# Fitting a helix to a YecA family protein

A surface that mixes charged and greasy side chains poses an awkward chemical problem. A binder must shield the nonpolar patches from water without stranding a charge, and must pair up with charges that water already solvates well. This site on a YecA family protein from Oxalobacteraceae had that mixture, spread across helices and loops.

Target sequence: MSHPLNDDEYDQLDELLAAIGPHSMDVAKLEGFLTALVVGPAGVAQETWLPGVWGGAAGNDEAAALVLRHHDYMSVWMQKDPGSFEPIYECGGSWTVQAWCDGFLAGVALAADAWAPLRAQQPALLLPFQAPLNAAKVPQAVIRINEFFHMPQPKAAKAGRNDPCPCGSGKKFKKCCGA

The starting design was a minibinder of 76 residues: QHIYSTREVLRSYVHALVLETALDRVPDQGSAEAQELRRMIREVVEETFEAIDNSADPARFAAIRAISERIMAKVQ

Computed backbone of the complex, before any changes:
């Protein structure tokens, strides 16, 4: 069942995660972690990343079910309309930007070698997660990272064709870019 | 009068995206499964329109409304 978590289920997940142990992720850190897995390079298997959520403790089947539903929800969101993405800390409350960004970087670290092309070609995209003094920059960085790993690469640009063809700025190529 | 938060709008909208994705994966588009998914999509998209129309700033969701209208047209 792939429906989104409702408010009670987010609260339930926070409680379940807290009960697992002192090193389990909270919901904010979890979403940041899942976002990195979703927008980052493919190939990190569930059995590799899911234990990281528990922080070394034994998992909980009920928590795992909620985590996997949120992972699927994020995957569809980033595939179908990444431009509408908003991180959960935009809702306020106890879900902090710092926890979210720590989770994102934990996801990067889990597959560090696969992230090397992004660090070599667009290292500035990781800066918002390392010093989240400006939370407004995080959503755009997420969208750009998703484009880097999951969108068709533009061909060597033939600048000067009058049809717009910029990745992310031209409407017509945008149709391809958002495919 | 209930005012829908941005989170409530996005939750309903992304739910419609999830259901549309599930529908696209059904091998037989004439099957009872596909018909039920279409019904659910129509219901969730209507909820999305209601949430947008009753949010603090409906205009900020113009792109989401446009995509939701395309989804509705596809499943009608």
């Amino acid at each position: 069942m792939s429906h989104p978590l409702n408010d009670d289920e987010y609260d339930q997940l926070d409680e379940l995660l807290a009960a697992i142990g002192p090193h389990s992720m909270d919901v904010a850190k979890l979403e940041g972690f899942l976002t990195a897995l979703v927008v980052g390079p493919a190939g990190v298997a569930q059995e590799t990343w899911l234990p990281g959520v528990w922080g070394g403790a034994a998992g909980n089947d009920e928590a795992a079910a909620l985590v996997l539903r949120h992972h699927d929800y994020m995957s569809v969101w980033m595939q179908k309309d990444p431009g509408s993405f908003e991180p959960i800390y935009e809702c306020g409350g106890s879900w902090t930007v710092q926890a979210w960004c720590d989770g994102f970087l934990a996801g990067v670290a889990l597959a560090a070698d696969a992230w090397a092309p992004l660090r070599a070609q667009q290292p500035a995209l990781l800066l918002p997660f390392q010093a989240p003094l400006n939370a407004a920059k995080v959503p755009q960085a997420v969208i750009r990272i998703n484009e880097f790993f999951h969108m068709p690469q533009p061909k060597a640009a033939k600048a000067g064709r009058n049809d717009p063809c910029p990745c992310g700025s031209g409407k017509k190529f945008k149709k391809c870019c958002g495919a | 009068q209930h005012i829908y938060s941005t989170r409530e709008v996005l939750r309903s909208y992304v739910h419609a995206l999830v259901l549309e994705t599930a529908l696209d994966r059904v091998p037989d588009q004439g099957s009872a499964e596909a018909q039920e998914l279409r019904r659910m999509i129509r219901e969730v998209v209507e909820e999305t329109f209601e949430a947008i129309d009753n949010s603090a700033d409906p205009a900020r969701f113009a792109a989401i409304r446009a995509i939701s209208e395309r989804i509705m047209a596809k499943v009608q």

The structures and binding effects described here were all computed, and none was measured.

The binder's first helix supplied most of the contacts, with some support from its third. A script chose the replacements, and each trial was compared with the parent sequence, meaning the best design up to that point.

## Along the first helix

Trial 1, p.Arg7Asn/p.Val14Met/p.Val18Asn, was predicted to bind far more weakly. In the binder, Arg7 had formed a salt bridge with the target's Asp7, Val14 had rested on the target's Tyr73 and Trp77, and Val18 on its Ser2 and Val76. The variant had no reliable placement. Losing a charge pair while disturbing nonpolar packing could explain that, though no single replacement could be blamed.

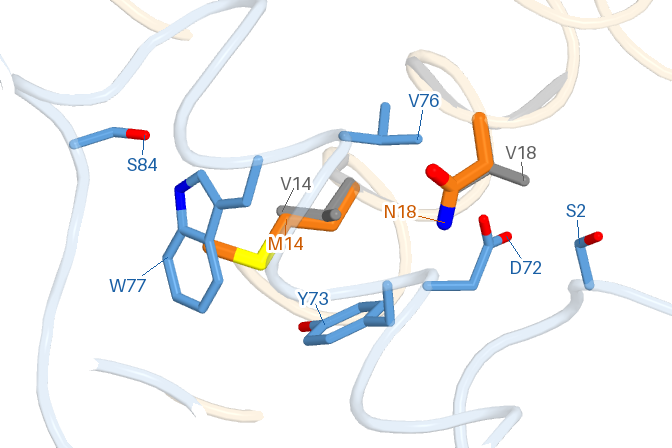
The p.Val18Asn and p.Val14Met replacements, overlaid on the earlier pose near the target's Tyr73, Val76 and Trp77, with old side chains gray, new ones orange and target residues blue. Dashes in these pictures mark polar contacts in a single prediction; a bond that most other predictions lack is treated as absent in the text.

In trial 2, p.Asp24Glu/p.Ile67Val was expected to help, and it became the parent sequence. Binder Glu24 kept the salt bridge that aspartate had made with the target's Lys80, while on the third helix Val67 gave up isoleucine's faint contact with the target's Asp81. Glutamate's extra carbon may have made the lysine easier to reach, but the two replacements were not tested separately.

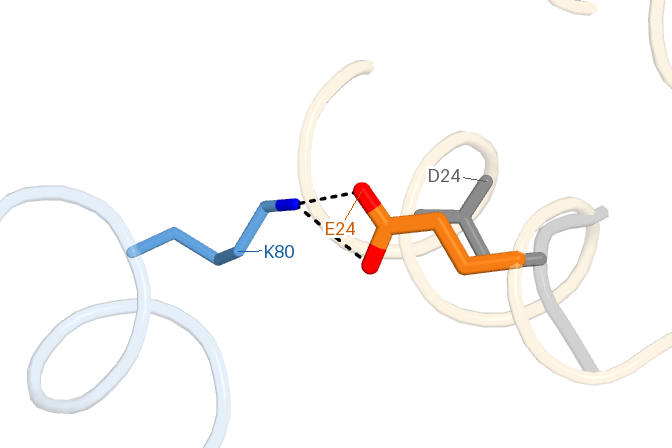
The p.Asp24Glu replacement beside the target's Lys80.

Much weaker binding was predicted for trial 3, p.Arg7Met/p.Leu10Trp/p.His15Arg. Binder Met7 preserved arginine's packing against the target's Tyr10, Ile88, Cys91 and Trp95, but could not pair with its Asp7. Binder Trp10 spread beyond leucine's partners, the target's Trp77 and Glu86, along the neighboring loop, while Arg15 lost histidine's contact with the target's Pro4. The broader packing apparently did not repay the losses.

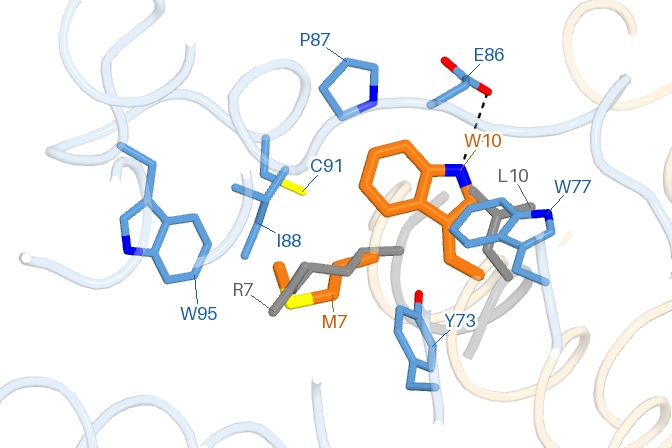
The p.Leu10Trp and p.Arg7Met replacements among the target's Trp77, Glu86, Ile88, Cys91 and Trp95.

Trial 4 introduced p.His15Met/p.Leu17Ser/p.Thr21Ser and was expected to hurt badly. The binder's His15 had lain against the target's His3 and Pro4, Leu17 against its Lys80, and Thr21 had grazed its Val76 and Lys80. No dependable pose emerged. Lysine's hydrocarbon stem is a useful packing surface, and serine may have been too small and polar to cover it.

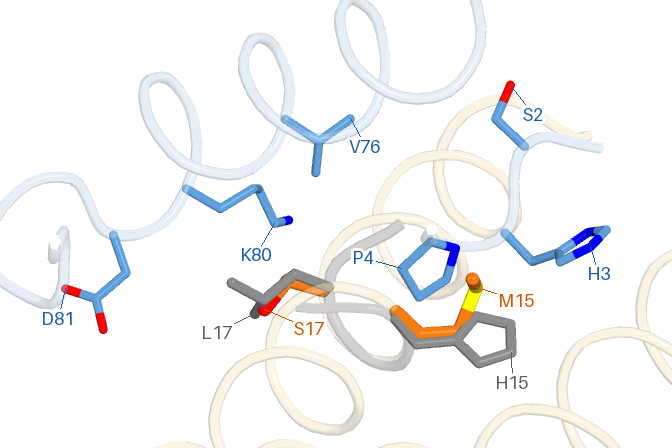
The p.Leu17Ser and p.His15Met replacements, overlaid on the earlier pose near the target's His3, Pro4 and Lys80.

With p.Leu10Tyr/p.Leu17Gln, trial 5 was also predicted to bind far more weakly. The binder's leucines had covered the target's Trp77, Glu86 and Lys80, and the variant could not be positioned with confidence. Both new side chains brought polar groups into formerly nonpolar positions, which may have been costly.

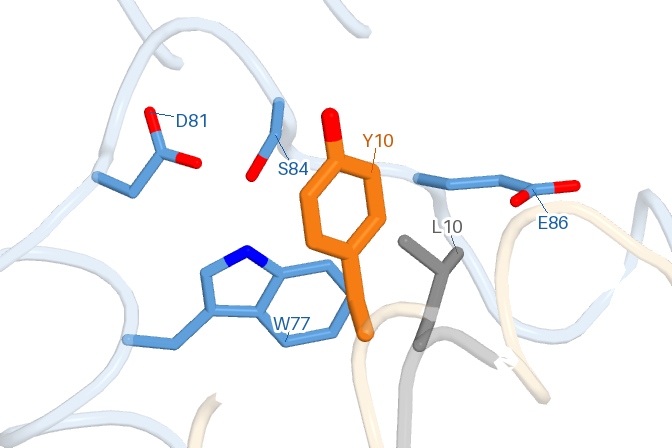
The p.Leu10Tyr replacement near the target's Trp77, Asp81, Ser84 and Glu86.

## The acidic patches and the target's N-terminus

Trial 6, p.Arg7Val/p.Tyr13Arg, brought a large predicted loss of binding and left the pose uncertain. Valine could not reproduce binder Arg7's salt bridge, and binder Tyr13 had both packed against and hydrogen-bonded to the target's Asp81. Offering that aspartate a positive partner was apparently not enough to compensate.

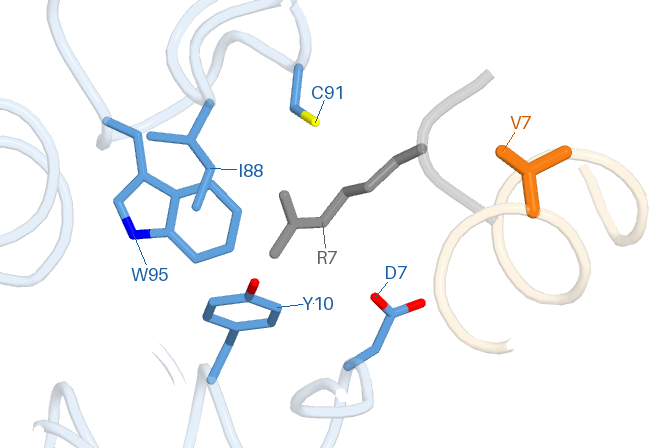
The p.Arg7Val replacement, overlaid on the earlier pose near the target's Asp7, Tyr10, Cys91 and Trp95.

On its own, p.Leu19Lys in trial 7 was expected to hurt severely. Binder Leu19 had only brushed the target's Met1, whereas lysine packed against it, so the contacts did not explain the result. The leucine may have helped hold the binder's own helices together.

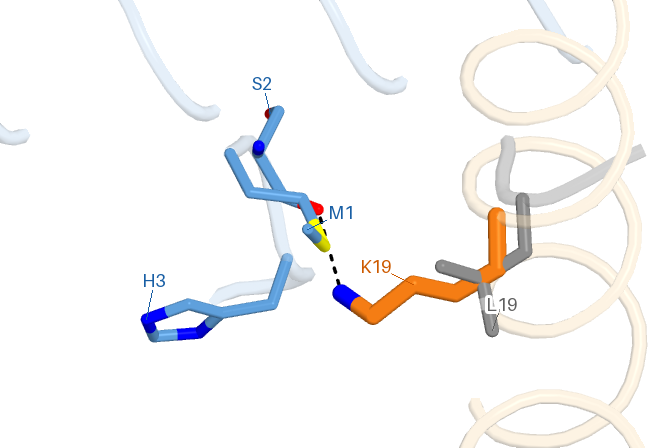
The p.Leu19Lys replacement beside the target's Met1, Ser2 and His3.

Trial 8 combined p.Val14Tyr/p.Leu19Tyr/p.Glu24Trp, and predicted binding fell sharply. No trustworthy pose remained. Tryptophan removed the charge that binder Glu24 had offered the target's Lys80, and a tyrosine at binder position 14 may have been too large to sit against the target's Tyr73 and Trp77. Position 19 had made only glancing contact.

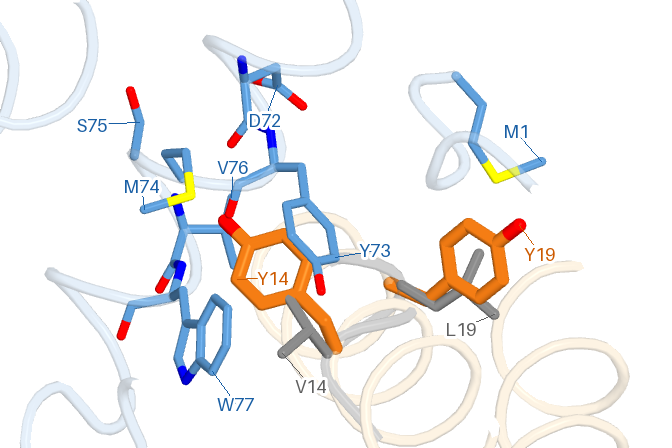
The p.Val14Tyr and p.Leu19Tyr replacements, overlaid on the earlier pose near the target's Met1, Tyr73 and Trp77.

For trial 9, p.Leu10Ala/p.His15Phe, the prediction was again much weaker binding. Binder Phe15 retained histidine's contacts with the target's His3 and Pro4. Binder Ala10 still met the target's Trp77 but no longer its Glu86, which the binder's Thr6 now touched, and binder Glu20 lost a salt bridge to the target's Lys80. Together with the tryptophan and tyrosine variants, this hinted that position 10 suited a medium-sized side chain.

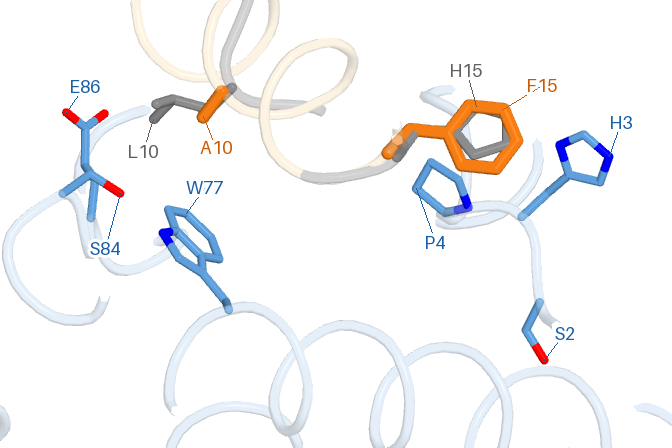
The p.Leu10Ala and p.His15Phe replacements near the target's His3, Pro4, Trp77 and Glu86.

Trial 10, p.Arg7Lys/p.Glu24Asp/p.Arg25Lys, was predicted to bind more weakly despite preserving every charge. Binder Lys7 kept the salt bridge to the target's Asp7 and contact with its Cys91, but lost the packing on its Tyr10, Ile88 and Trp95. The binder's Asp24 still paired with the target's Lys80, its Glu20 no longer did, and position 25 made no lasting contact either way. Side-chain shape and reach seemed to matter alongside charge.

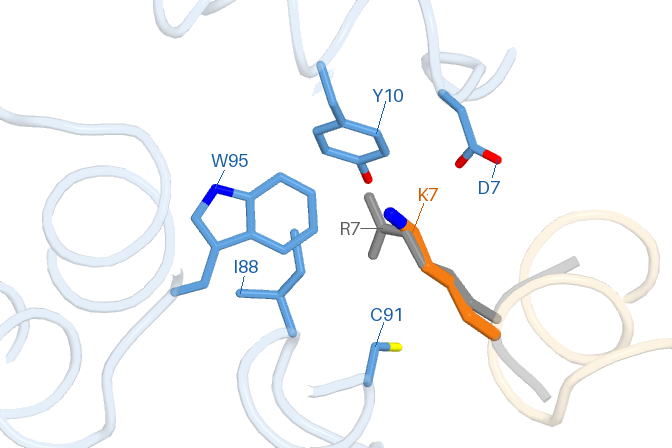
The p.Arg7Lys replacement among the target's Asp7, Tyr10, Ile88, Cys91 and Trp95.

## Around the target's Asp81, Val76 and Pro4

Trial 11, p.Tyr13His, was predicted to bind more tightly and was carried forward. Binder His13 kept the hydrogen bond to the target's Asp81 without tyrosine's packing there. Meanwhile the binder's Val14, Leu17 and Glu20 gained packing on the target's Pro4, Trp77 and Lys80, respectively. The smaller ring may have let the helix settle closer while still satisfying the aspartate.

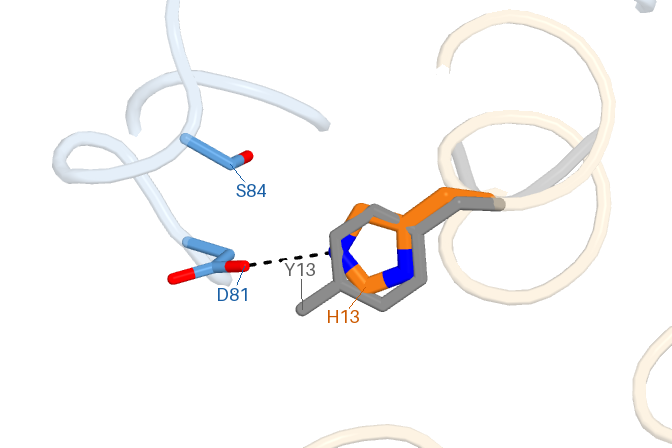
The p.Tyr13His replacement beside the target's Asp81 and Ser84.

In trial 12, p.Val18Leu/p.Glu24Arg/p.Val67Arg was expected to hurt greatly. Binder Val18 had sat against the target's Ser2 and Val76, and binder Val67 at the fringe of its Asp81. The variant yielded no credible pose. One plausible cause was the charge reversal at binder position 24, which turned attraction to the target's Lys80 into likely repulsion.

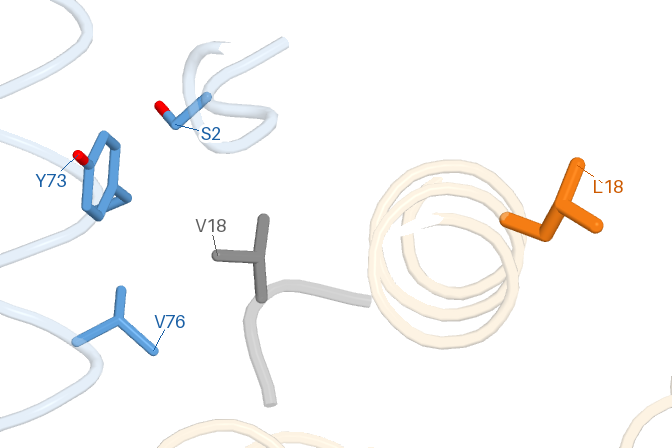
The p.Val18Leu replacement, overlaid on the earlier pose near the target's Ser2, Tyr73 and Val76.

Tighter binding was predicted for trial 13, p.His15Leu/p.Thr21Asp/p.Ser68Ala, making it the new parent sequence. Binder Leu15 still packed on the target's His3 and Pro4, without the former hydrogen bond to His3. Binder Asp21 met the target's Val76 more fully than threonine had, while Ala68, like the serine before it, stayed clear of the target.

Elsewhere, binder Arg7 gained a salt bridge to the target's Glu90 but left its Trp95. Binder Val18 reached the target's Met1, and binder Leu10 slipped off its Trp77. Leucine and alanine both favor helices, which may have contributed, but the gain belonged to the set as a whole.

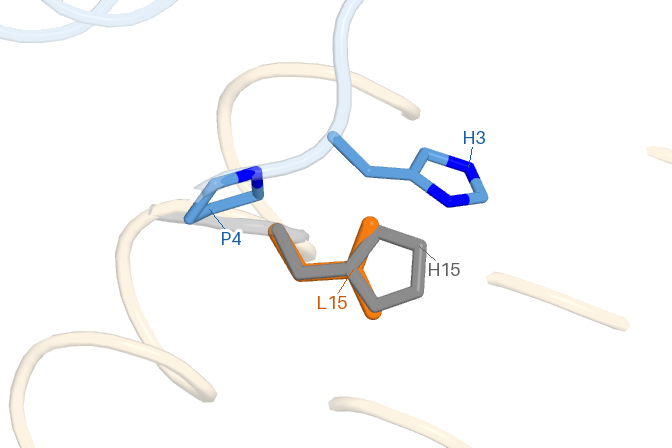
The p.His15Leu replacement against the target's His3 and Pro4.

## The third helix and the central contacts

Trial 14, p.Ala66Glu, was expected to make little difference, and the parent sequence stayed. Neither side chain at this third-helix position held a contact with the target. Binder Arg7 lost its salt bridge to the target's Glu90, suggesting that this pairing was dispensable.

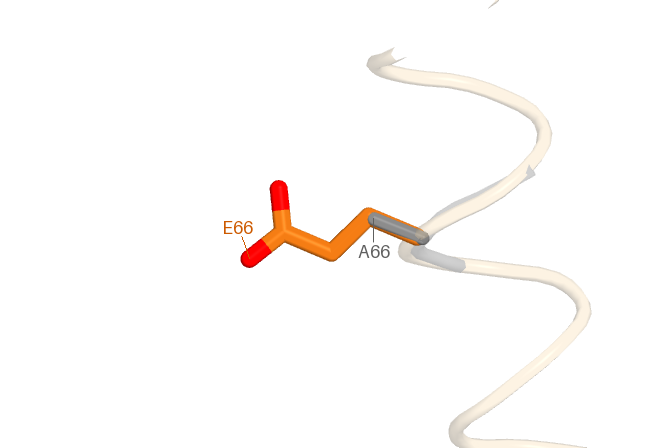
The p.Ala66Glu replacement, with no target residue close enough to be drawn.

Trial 15, p.His13Tyr/p.Val14Leu, was predicted to bind much more weakly. Binder Tyr13 kept the hydrogen bond to the target's Asp81 and packed there again, while Leu14 met the same target residues as valine: Pro4, Tyr73 and Trp77. However, binder Arg11 left the target's Pro4, Leu17 left its Asp81, and Arg7 lost the link to its Glu90. The two larger side chains may have propped the helix away from the surface.

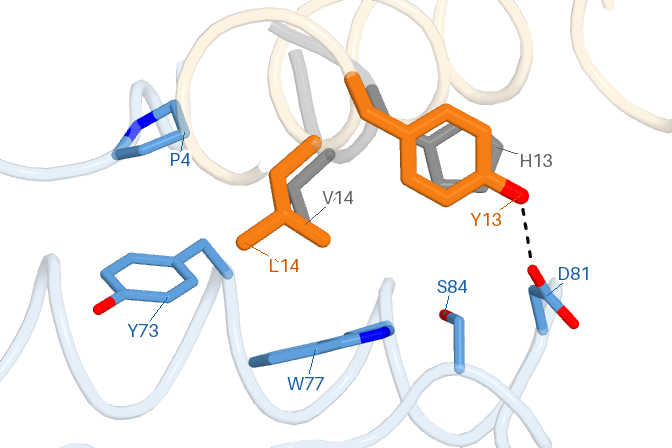
The p.Val14Leu and p.His13Tyr replacements near the target's Pro4, Tyr73, Trp77 and Asp81.

Predicted binding stayed about level in trial 16, p.Val18Met/p.Glu20Arg, which was not kept. Binder Met18 held the target's Tyr73 and Val76 and exchanged its Met1 for Pro4. Binder Arg20 gave up glutamate's salt bridge to the target's Lys80, but binder Asp21 formed one instead. That handover may have cushioned the charge reversal.

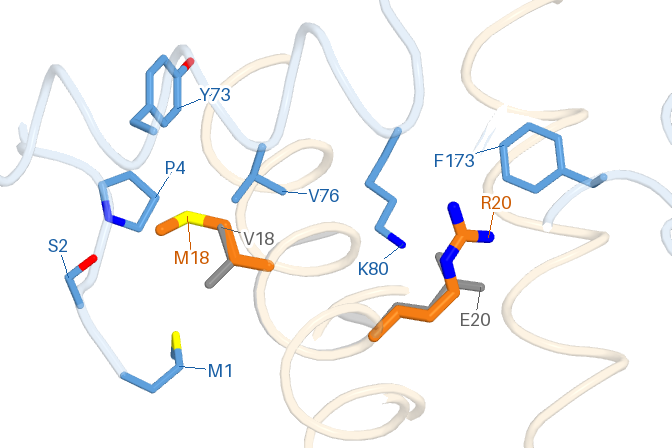
The p.Val18Met and p.Glu20Arg replacements near the target's Pro4, Tyr73, Val76 and Lys80, with the old binder overlaid on the new pose.

Trial 17 made p.Leu15Asn/p.Leu17Ala/p.Val18Asn and was expected to hurt considerably. These binder residues had covered a swath of the target, including Met1, Pro4, Tyr73, Val76 and Trp77. With smaller or polar side chains in their place, no convincing pose formed, probably because too much nonpolar contact had gone.

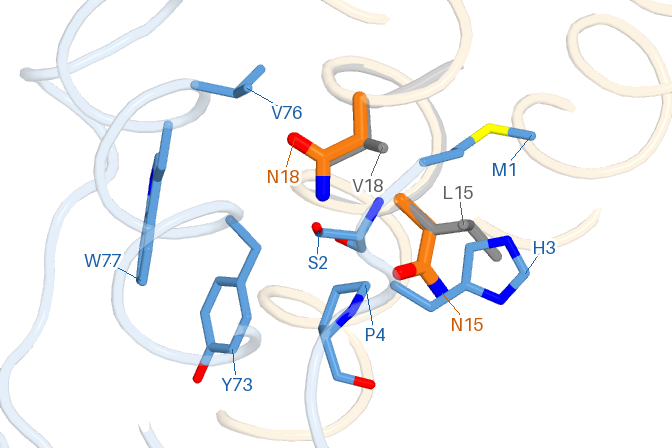
The p.Val18Asn and p.Leu15Asn replacements, overlaid on the earlier pose near the target's His3, Pro4, Tyr73 and Val76.

For p.His13Lys/p.Val67Tyr in trial 18, far weaker binding was predicted. Binder Lys13 replaced histidine's hydrogen bond with a salt bridge to the target's Asp81 and a hydrogen bond to its Ser84. Yet binder Tyr67 only skimmed that aspartate, where valine had by then been packing. Binder Val18 lost the target's Tyr73 and Val76, and binder Glu8 approached the like charge of its Asp7. The new polar bonds seemingly came at the price of a poorer overall fit.

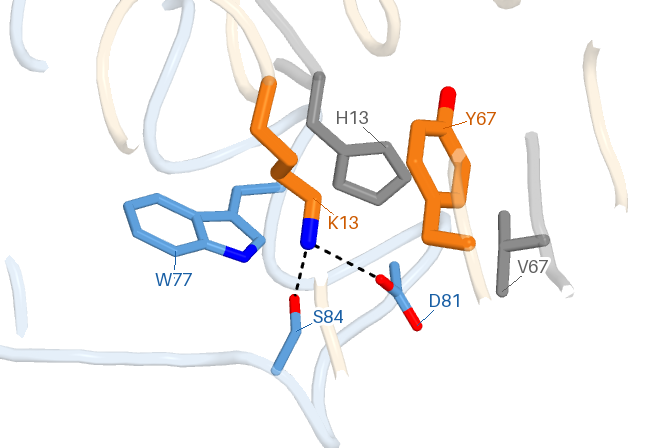
The p.His13Lys and p.Val67Tyr replacements near the target's Trp77, Asp81 and Ser84.

## What the site asks of a binder

The best design came from trial 13 and carried p.Tyr13His/p.His15Leu/p.Thr21Asp/p.Asp24Glu/p.Ile67Val/p.Ser68Ala. It had a confidently modelled interface and was predicted to bind far more tightly than the starting design.

Final sequence: QHIYSTREVLRSHVLALVLEDALERVPDQGSAEAQELRRMIREVVEETFEAIDNSADPARFAAIRAVAERIMAKVQ

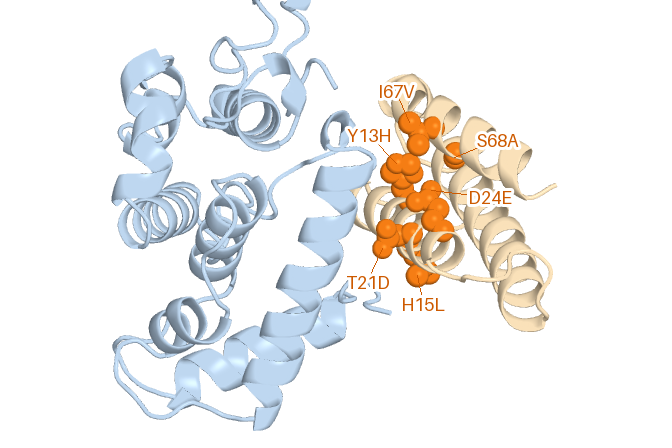
The final complex, with the target pale blue, the binder pale orange and side chains that differ from the start shown as orange spheres.

The predictions favored a nonpolar stripe on the binder's first helix, although most positions were changed only in combination. Binder Val14 sat against the target's Pro4, Tyr73 and Trp77, and every variant with a larger residue there fared poorly. Leucines suited binder positions 10, 15, 17 and 19, facing the target's Glu86, Pro4, Trp77 and Met1, respectively. Binder position 18 accepted valine or methionine over the target's Tyr73 and Val76.

Around that stripe, the predictions favored matched polar partners. Binder Arg7 and Arg11 paired with the target's Asp7, and a compact histidine at binder position 13 hydrogen-bonded to its Asp81. Acidic residues at binder positions 20, 21 and 24 lay near the target's Lys80, with glutamate the apparent preference at 24. On the third helix, the binder's Arg60, Ile64 and Val67 met the target's Glu86, Ser84 and Asp81.

The predictions argued against replacing the binder's Arg7, adding bulk at 14 or 67, shrinking or polarizing 17, putting lysine at 19, and removing the negative charge at 24. They favored preserving the fit of the whole helix over adding contacts at any one position.